Student: Our target is the DUF3024 domain-containing protein from Chloroflexota, and we start from a 64-residue minibinder.
Target sequence: MNPTEYLIVIKTTIVANPIIASHQITRQRSSDYDAYIRVIASFIDNSRLEIMEYARITVEDDMELTRYSYHWMDSDNNLLIRWDNAEHYPDLPNFPYHLHDGDEKNVVPGEPMNISRVLDLIAERLEK
Starting binder sequence: DDDRFEDFKDFLQRNFPGLNALAVTVTVVITKKKGLSLEKLEELAEIFSGESEEEVRETWRRLA

A model of the two together, with the target as the first chain:
Amino acid sequence: MNPTEYLIVIKTTIVANPIIASHQITRQRSSDYDAYIRVIASFIDNSRLEIMEYARITVEDDMELTRYSYHWMDSDNNLLIRWDNAEHYPDLPNFPYHLHDGDEKNVVPGEPMNISRVLDLIAERLEK
Amino acid sequence: DDDRFEDFKDFLQRNFPGLNALAVTVTVVITKKKGLSLEKLEELAEIFSGESEEEVRETWRRLA
């Protein structure tokens, strides 16, 4: 899979998700070697997700998601959860994977994420 | 299978005549399986209009 196809998979994943009411791609670019995309998605409950992904081609000719941020917020822009892998918390278990739960200062260990996993977690939360 | 699949297929063939056969099938299957709107069906068709059958197959595999 190449960088252009990676962007197509991300866009298709977003469009094909039934809890996303609308979306806007605010930035995208690709080269022979990498891809970058930013999207803001609005959900059926009026919450929003700001998506950022940076992915690079591997030696196996596949794509690796190397940097991401998934910032989920309510209709008033209050943080619900942010999943990211920014290298700001080197002493946290499972570095660099972490999340901010309900408050920017509440940083806890996370797992590697992707857009499909984040959207599944949001869908589960909206069902409650 | 049935009536909604053929209706969406006919719509795509009329409005996106350049879509390849796999792109038509994949677009309709996703739309029906996920209960997507006509607007989202059109967005998927726009995405796939620039892709080969091999590229559409890879996108579908990654969505599964």

Tutor: Every verdict on binding here comes from a computed score of the interface, and the structures are modelled too; nothing has been measured.

Student: The first design is K40F, in the binder's third helix. Does K40F leave binding intact?

Tutor: No, it is predicted to impair binding, by a large margin. In the starting design, the K40 side chain hydrogen-bonds to the backbone of the target's V15, N17 and I20, where a target helix runs out into a loop, and it also rests against V15. For F40 the model finds no placement it can trust. A likely reason is that phenylalanine's side chain is uncharged and can't form hydrogen bonds, so it can't replace what lysine does here. The starting design remains the working design.

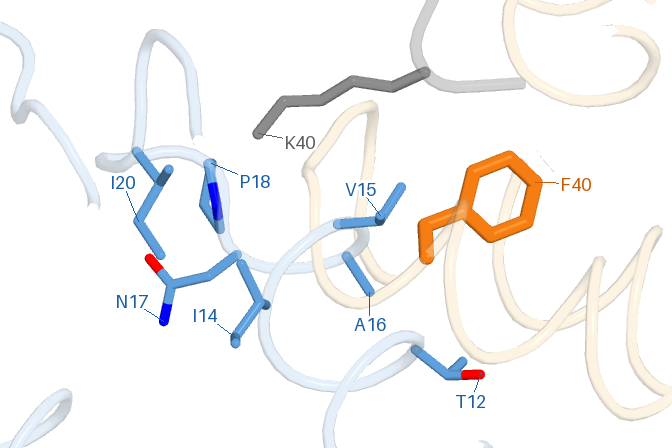
K40F on the binder, with the old side chain gray, the new one orange and target residues T12, I14, V15, A16, N17, P18 and I20 blue. Dashes in these pictures mark polar contacts in a single prediction; the discussion ignores those that don't recur across predictions.

Student: The next design keeps position 40 in play: K40E + T59A, with T59 in the binder's fourth helix. True or false: compared with the working design, this pair changes binding to the target very little?

Tutor: False; binding is predicted to deteriorate, again by a lot. K40 has the backbone hydrogen bonds just described. T59 hydrogen-bonds to the target's E5 and sits against V9 and T12. Neither new residue gets a dependable position in the model. Glutamate reverses lysine's charge, and alanine gives up threonine's hydroxyl, so either could plausibly hurt. The two were changed together, so the blame can't be divided. The starting design stays.

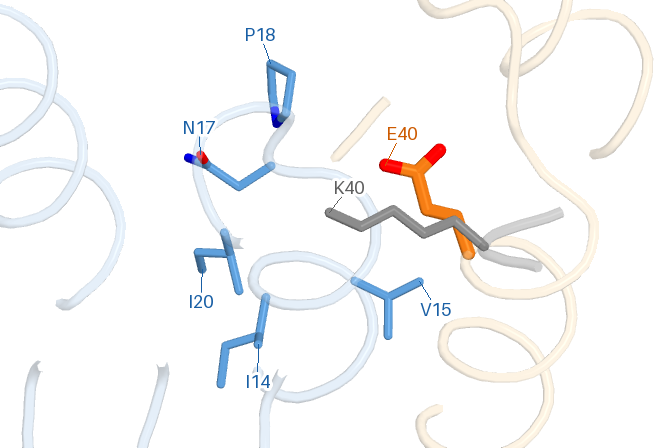
K40E on the binder, near target residues I14, V15, N17, P18 and I20.

Student: Now K34R + I47L, one replacement in helix 2 and one in helix 3. With this variant, does the binder become less sticky toward the target?

Tutor: No, it is predicted to become stickier, a plain improvement. K34 only touches the target's P18, while R34 reaches A16 as well and hydrogen-bonds to its backbone. I47 lies against I8 and K11; L47 shifts to K11, T12 and V15. Arginine can form more hydrogen bonds than lysine, which may help, but the pair doesn't show which replacement matters more. Both are carried forward, so the working design now has R34 and L47.

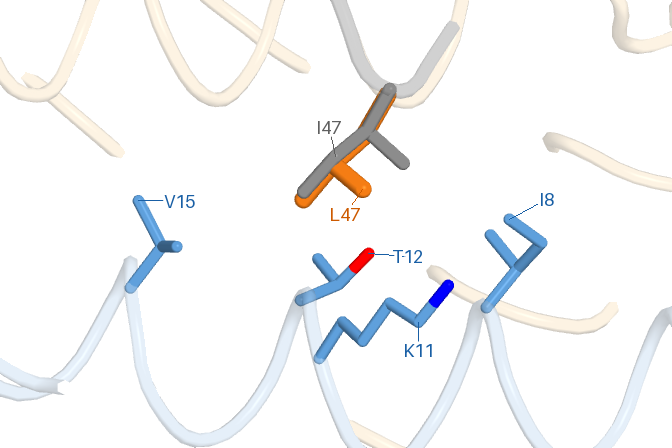
I47L on the binder, near target residues I8, K11, T12 and V15.

Student: On top of that comes L44V + E55L, in helices 3 and 4. How would this pair change the interaction with the target?

Tutor: It would weaken it considerably, according to the prediction. L44 rests on the target's V15, and V44 touches both V15 and T12. E55 lies against E5, a residue of the same charge; L55 keeps that contact and adds I8. The one loss is L47's contact with V15. On paper these contacts look no poorer, so they don't explain the size of the drop. The working design is unchanged.

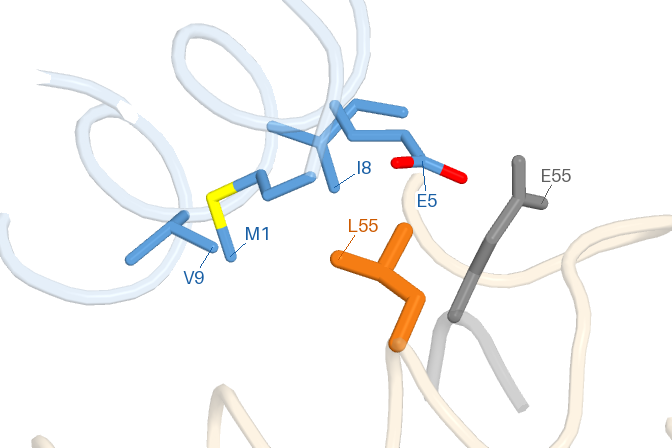
E55L on the binder, near target residues M1, E5, I8 and V9.

Student: Next is E43D + F48Y, both in helix 3. Any binding penalty from this pair?

Tutor: Yes, a large penalty is predicted. E43 sits against the target's V15, and the shorter D43 hardly reaches it. F48 has only a marginal contact with T12, whereas Y48 hydrogen-bonds to T12 and meets I8. Elsewhere, R34 loses its hydrogen bond to the backbone of A16, and L63 lets go of T13. Aspartate's shorter side chain may account for the weaker contact at V15, but the pair leaves open which replacement does the harm. It isn't adopted.

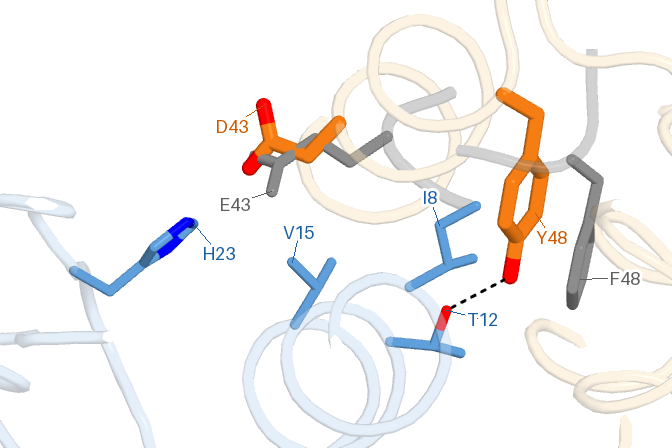
F48Y and E43D on the binder, near target residues I8, T12, V15 and H23.

Student: T31V is in helix 2. Does T31V leave binding intact?

Tutor: Yes, the prediction is essentially untouched. Neither T31 nor V31 has a lasting contact with the target. The two side chains are similar in size, so swapping a hydroxyl for a methyl away from the interface probably disturbs little. With no gain to bank, T31 stays in the working design.

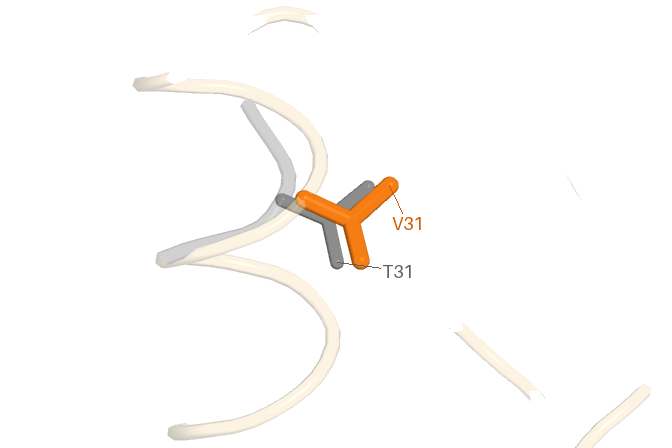
T31V on the binder, with no target residue close enough to be drawn.

Student: Then L63V, near the end of helix 4. True or false: compared with the working design, L63V changes binding to the target very little?

Tutor: False; binding is predicted to improve, plainly. L63 lies against the target's T12 and T13, and V63 keeps both contacts with a smaller side chain. L47 gives up its contact with V15, so the contact list gets no longer. Perhaps the slimmer valine suits the two small threonines better, though the contacts alone don't prove that. V63 is carried forward and joins R34 and L47 in the working design.

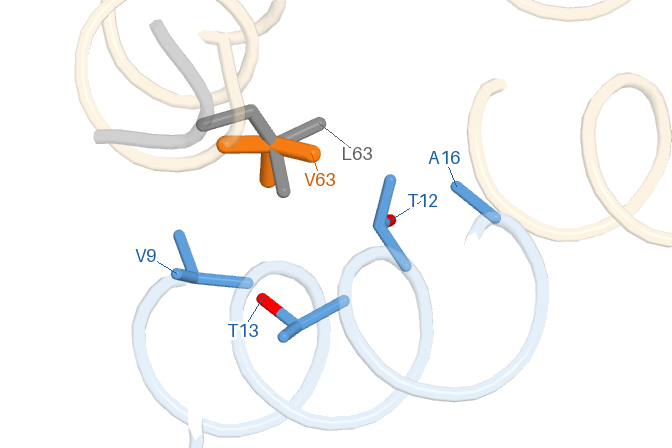
L63V on the binder, near target residues V9, T12, T13 and A16.

Student: T25V + V29A returns to helix 2. With this variant, does the binder become less sticky toward the target?

Tutor: Yes, far less sticky, by the prediction. Neither T25 nor V29 has a steady contact with the target, yet with both replaced the model no longer places the binder with confidence. No lost contact can explain that. Alanine is smaller and less greasy than valine, so the binder's own packing may suffer, but this pair doesn't separate V29A from T25V. Neither is kept.

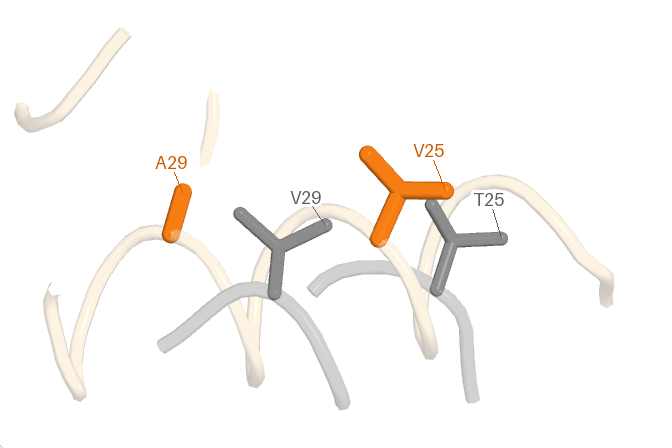
T25V and V29A on the binder, with no target residue close enough to be drawn.

Student: L41M sits in helix 3, right beside K40. How would L41M change the interaction with the target?

Tutor: It likely wouldn't change it, the prediction says. L41 has no steady contact with the target, and neither does M41. Both side chains are hydrophobic and of similar size, which fits a neutral result. The working design keeps L41.

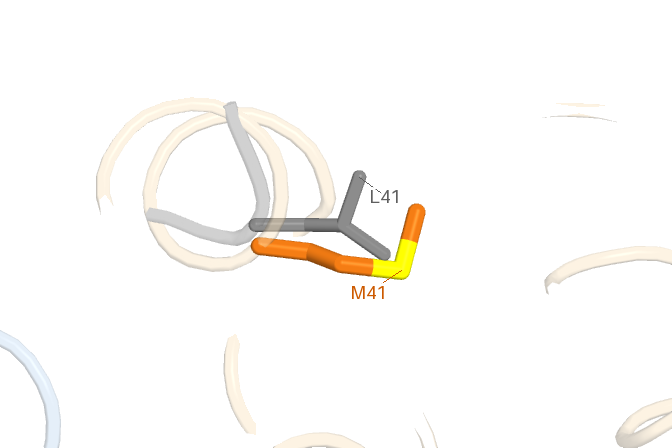
L41M on the binder, with no target residue close enough to be drawn.

Student: T27V is another helix 2 position. Any binding penalty from T27V?

Tutor: None is predicted, and no bonus either. Like T31, T27 has no lasting contact with the target, and V27 doesn't gain one. It is again a swap between side chains of similar size, away from the interface. T27 stays.

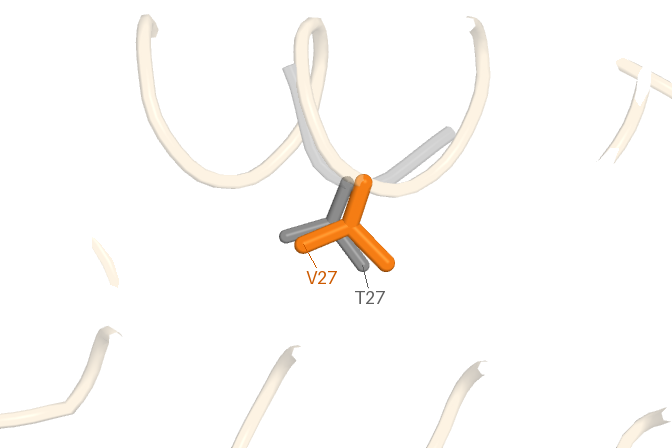
T27V on the binder, with no target residue close enough to be drawn.

Student: W60G is in helix 4, between the target-facing T59 and R62. Does W60G leave binding intact?

Tutor: No, it is predicted to impair binding severely. W60 itself has no steady contact with the target, so the cause isn't a lost contact. Once it is glycine, the model has no trustworthy pose. Glycine removes a large aromatic side chain and makes a helix more flexible, so the likeliest damage is to the binder's own structure, which holds its neighbours in place. W60 stays.

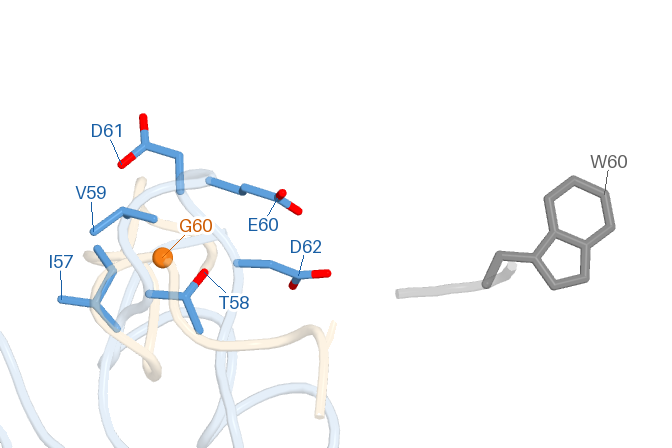
W60G on the binder, with target residues I57, T58, V59, E60, D61 and D62 drawn.

Student: R4E + T31V pairs a helix 1 position with one we've already met. True or false: compared with the working design, this pair changes binding to the target very little?

Tutor: False; binding is predicted to deteriorate, plainly though not drastically. Neither position has a steady contact with the target, before or after. T31V alone made almost no difference in an earlier working design, so suspicion falls on R4E, which turns a positive charge negative. That is an inference, since R4E isn't tested by itself and the contacts show nothing. Neither replacement is kept.

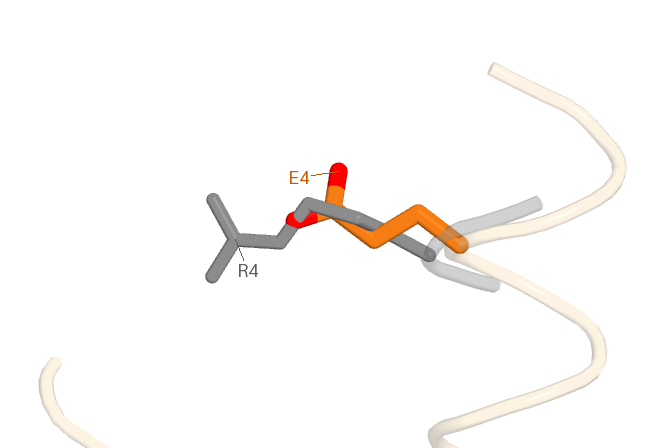
R4E on the binder, with no target residue close enough to be drawn.

Student: K33A sits next to R34 in helix 2. With K33A, does the binder become less sticky toward the target?

Tutor: Yes, much less sticky, as predicted. K33 has no lasting contact with the target, but with A33 the model loses its confident placement. The contacts don't say why. Alanine removes a long, positively charged side chain, and that charge may matter to the binder itself or at longer range. K33 stays in the working design.

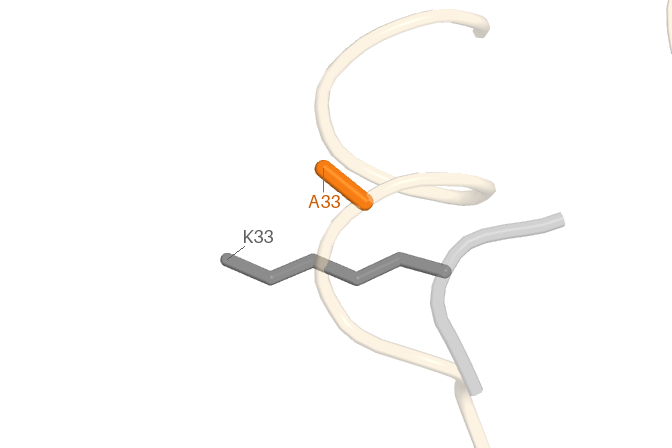
K33A on the binder, with no target residue close enough to be drawn.

Student: D3A + E55Q joins a helix 1 position to one in helix 4. How would this pair change the interaction with the target?

Tutor: It likely wouldn't change it, by the prediction. D3 has no steady contact with the target, and neither does A3. E55 lies against the target's E5 with like charges close together; Q55 stays there, removes the clash of charge and hydrogen-bonds to E5. That looks like better chemistry, yet no predicted gain follows. Perhaps the repulsion costs little, or D3A offsets a benefit. The working design stands.

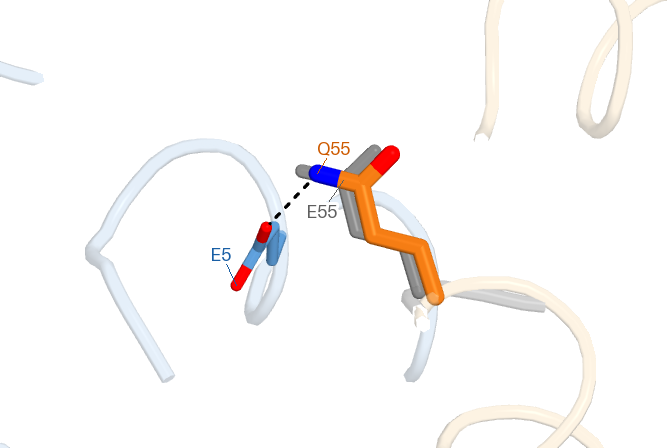
E55Q on the binder, near target residue E5.

Student: F48I + E58V covers helix 3 and helix 4. Any binding penalty from this pair?

Tutor: Yes, a heavy one is predicted. F48 only grazes the target's T12, while E58 lies against M1. With I48 and V58 in place, the model can't settle on a reliable pose. Isoleucine isn't aromatic and valine carries no charge, so each replacement discards something, but the pair can't show which loss counts. Both original residues remain.

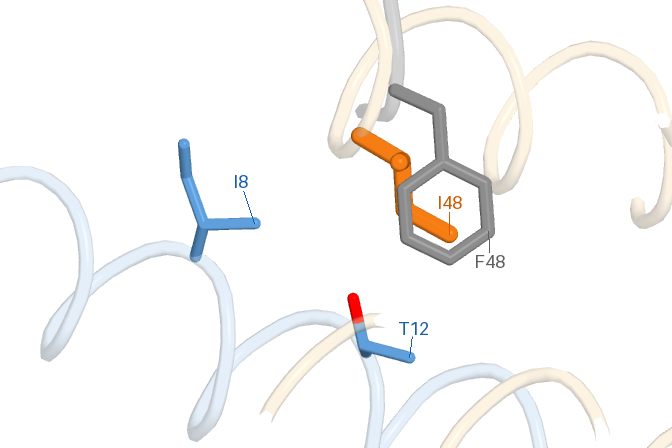
F48I on the binder, near target residues I8 and T12.

Student: R34S + L44I touches R34, which was carried forward earlier. Does this pair leave binding intact?

Tutor: No, it is predicted to impair binding badly. R34 hydrogen-bonds to the backbone of the target's A16 and lies against that residue; L44 sits on T12 and V15. Neither S34 nor I44 is placed with any certainty. Serine is much shorter than arginine and uncharged, so it probably can't reach as far. Isoleucine is as greasy as leucine but shaped differently, and its share of the harm is unknown. R34 and L44 stay.

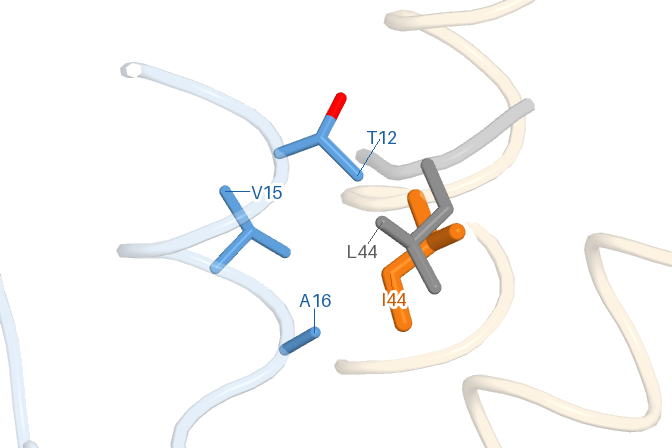
L44I on the binder, near target residues T12, V15 and A16.

Student: L44F + F48L puts an aromatic ring at 44 and takes one away at 48. True or false: compared with the working design, this pair changes binding to the target very little?

Tutor: False; binding is predicted to deteriorate greatly. L44 is the one with the real contacts, to the target's T12 and V15, while F48 has only its faint touch on T12. The model gives neither new residue a secure position. Phenylalanine is bulkier than leucine and may not fit against T12 and V15, but the change at 48 could be at fault too. Neither is adopted.

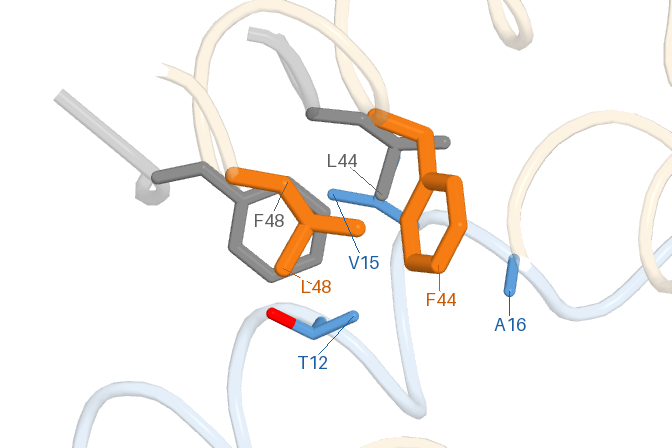
L44F and F48L on the binder, near target residues T12, V15 and A16.

Student: E43K + L44F tries phenylalanine at 44 again, this time beside a charge reversal. With this variant, does the binder become less sticky toward the target?

Tutor: Yes, far less sticky, the prediction says. E43 rests on the target's V15, and L44 on V15 and T12. With K43 and F44, no believable pose emerges. F44 has now been in two poor designs with different partners, which makes it a stronger suspect without convicting it. The working design doesn't change.

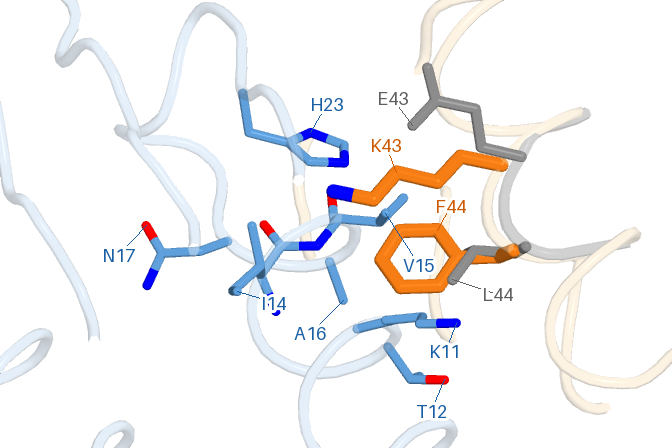
L44F and E43K on the binder, near target residues K11, T12, I14, V15, A16, N17 and H23.

Student: A64S is at the binder's very last residue. How would A64S change the interaction with the target?

Tutor: It would weaken it a great deal, according to the prediction. That is surprising, because neither A64 nor S64 has a steady contact with the target. The only recorded loss is R34's packing against A16. Serine is just slightly larger and more polar than alanine, so the contacts don't explain so large a drop. A64 stays.

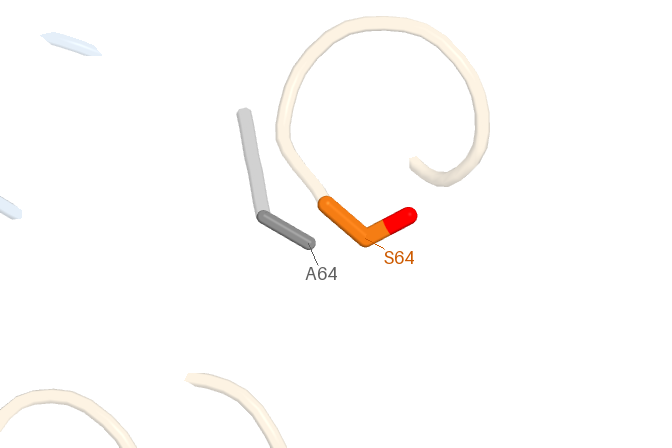
A64S on the binder, with no target residue close enough to be drawn.

Student: So which design comes out on top?

Tutor: The working design with K34R, I47L and L63V, which is predicted to bind far better than the starting one.
Final binder sequence: DDDRFEDFKDFLQRNFPGLNALAVTVTVVITKKRGLSLEKLEELAELFSGESEEEVRETWRRVA

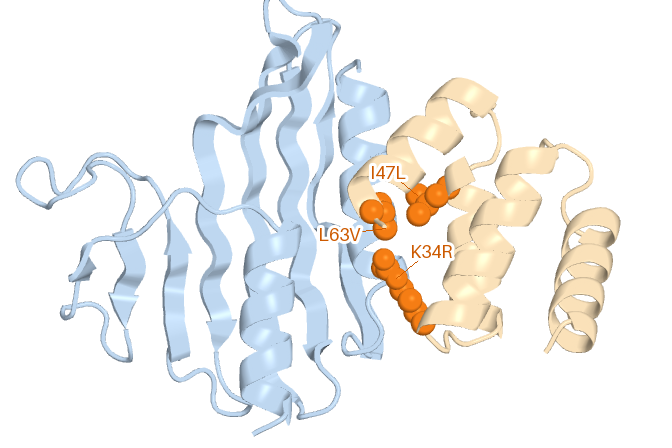
The whole final complex, with the target pale blue, the binder pale orange and the side chains that differ from the start as orange spheres.

Student: What does this target want from a binder, then?

Tutor: The predictions favor a binder that lies along the target's first helix and grips the loop after it. At the loop end, position 40 wants lysine, whose side chain hydrogen-bonds to the backbone of V15, N17 and I20; both replacements there did badly, though only K40F was tested alone. Position 34 favors a long, positive side chain, with arginine reaching the backbone of A16, and L36 adds greasy contact with A16 and P18.

Student: And along the helix itself?

Tutor: There the predictions favor modest hydrophobic side chains: L44 on T12 and V15, L47 on K11 and T12, and V63 on T12 and T13. Valine, isoleucine and phenylalanine at 44 all appear in poor designs, but always with a partner. T59 sits against V9 and T12, while R62 packs on M1 and V9 and forms a salt bridge with D62. E43 is best left alone, with the same doubt about partners. At 55, glutamine does as well as glutamate in its pair, so relieving the like charge near E5 isn't an assured gain.

Student: What should be avoided?

Tutor: Avoid giving up K40's positive charge, and don't assume that a residue without target contacts is free to change. W60G, K33A and A64S each carry a large predicted penalty, whereas T27V, T31V and L41M are neutral. The predictions favor gentle, size-matched swaps away from the interface, and even those need checking one at a time.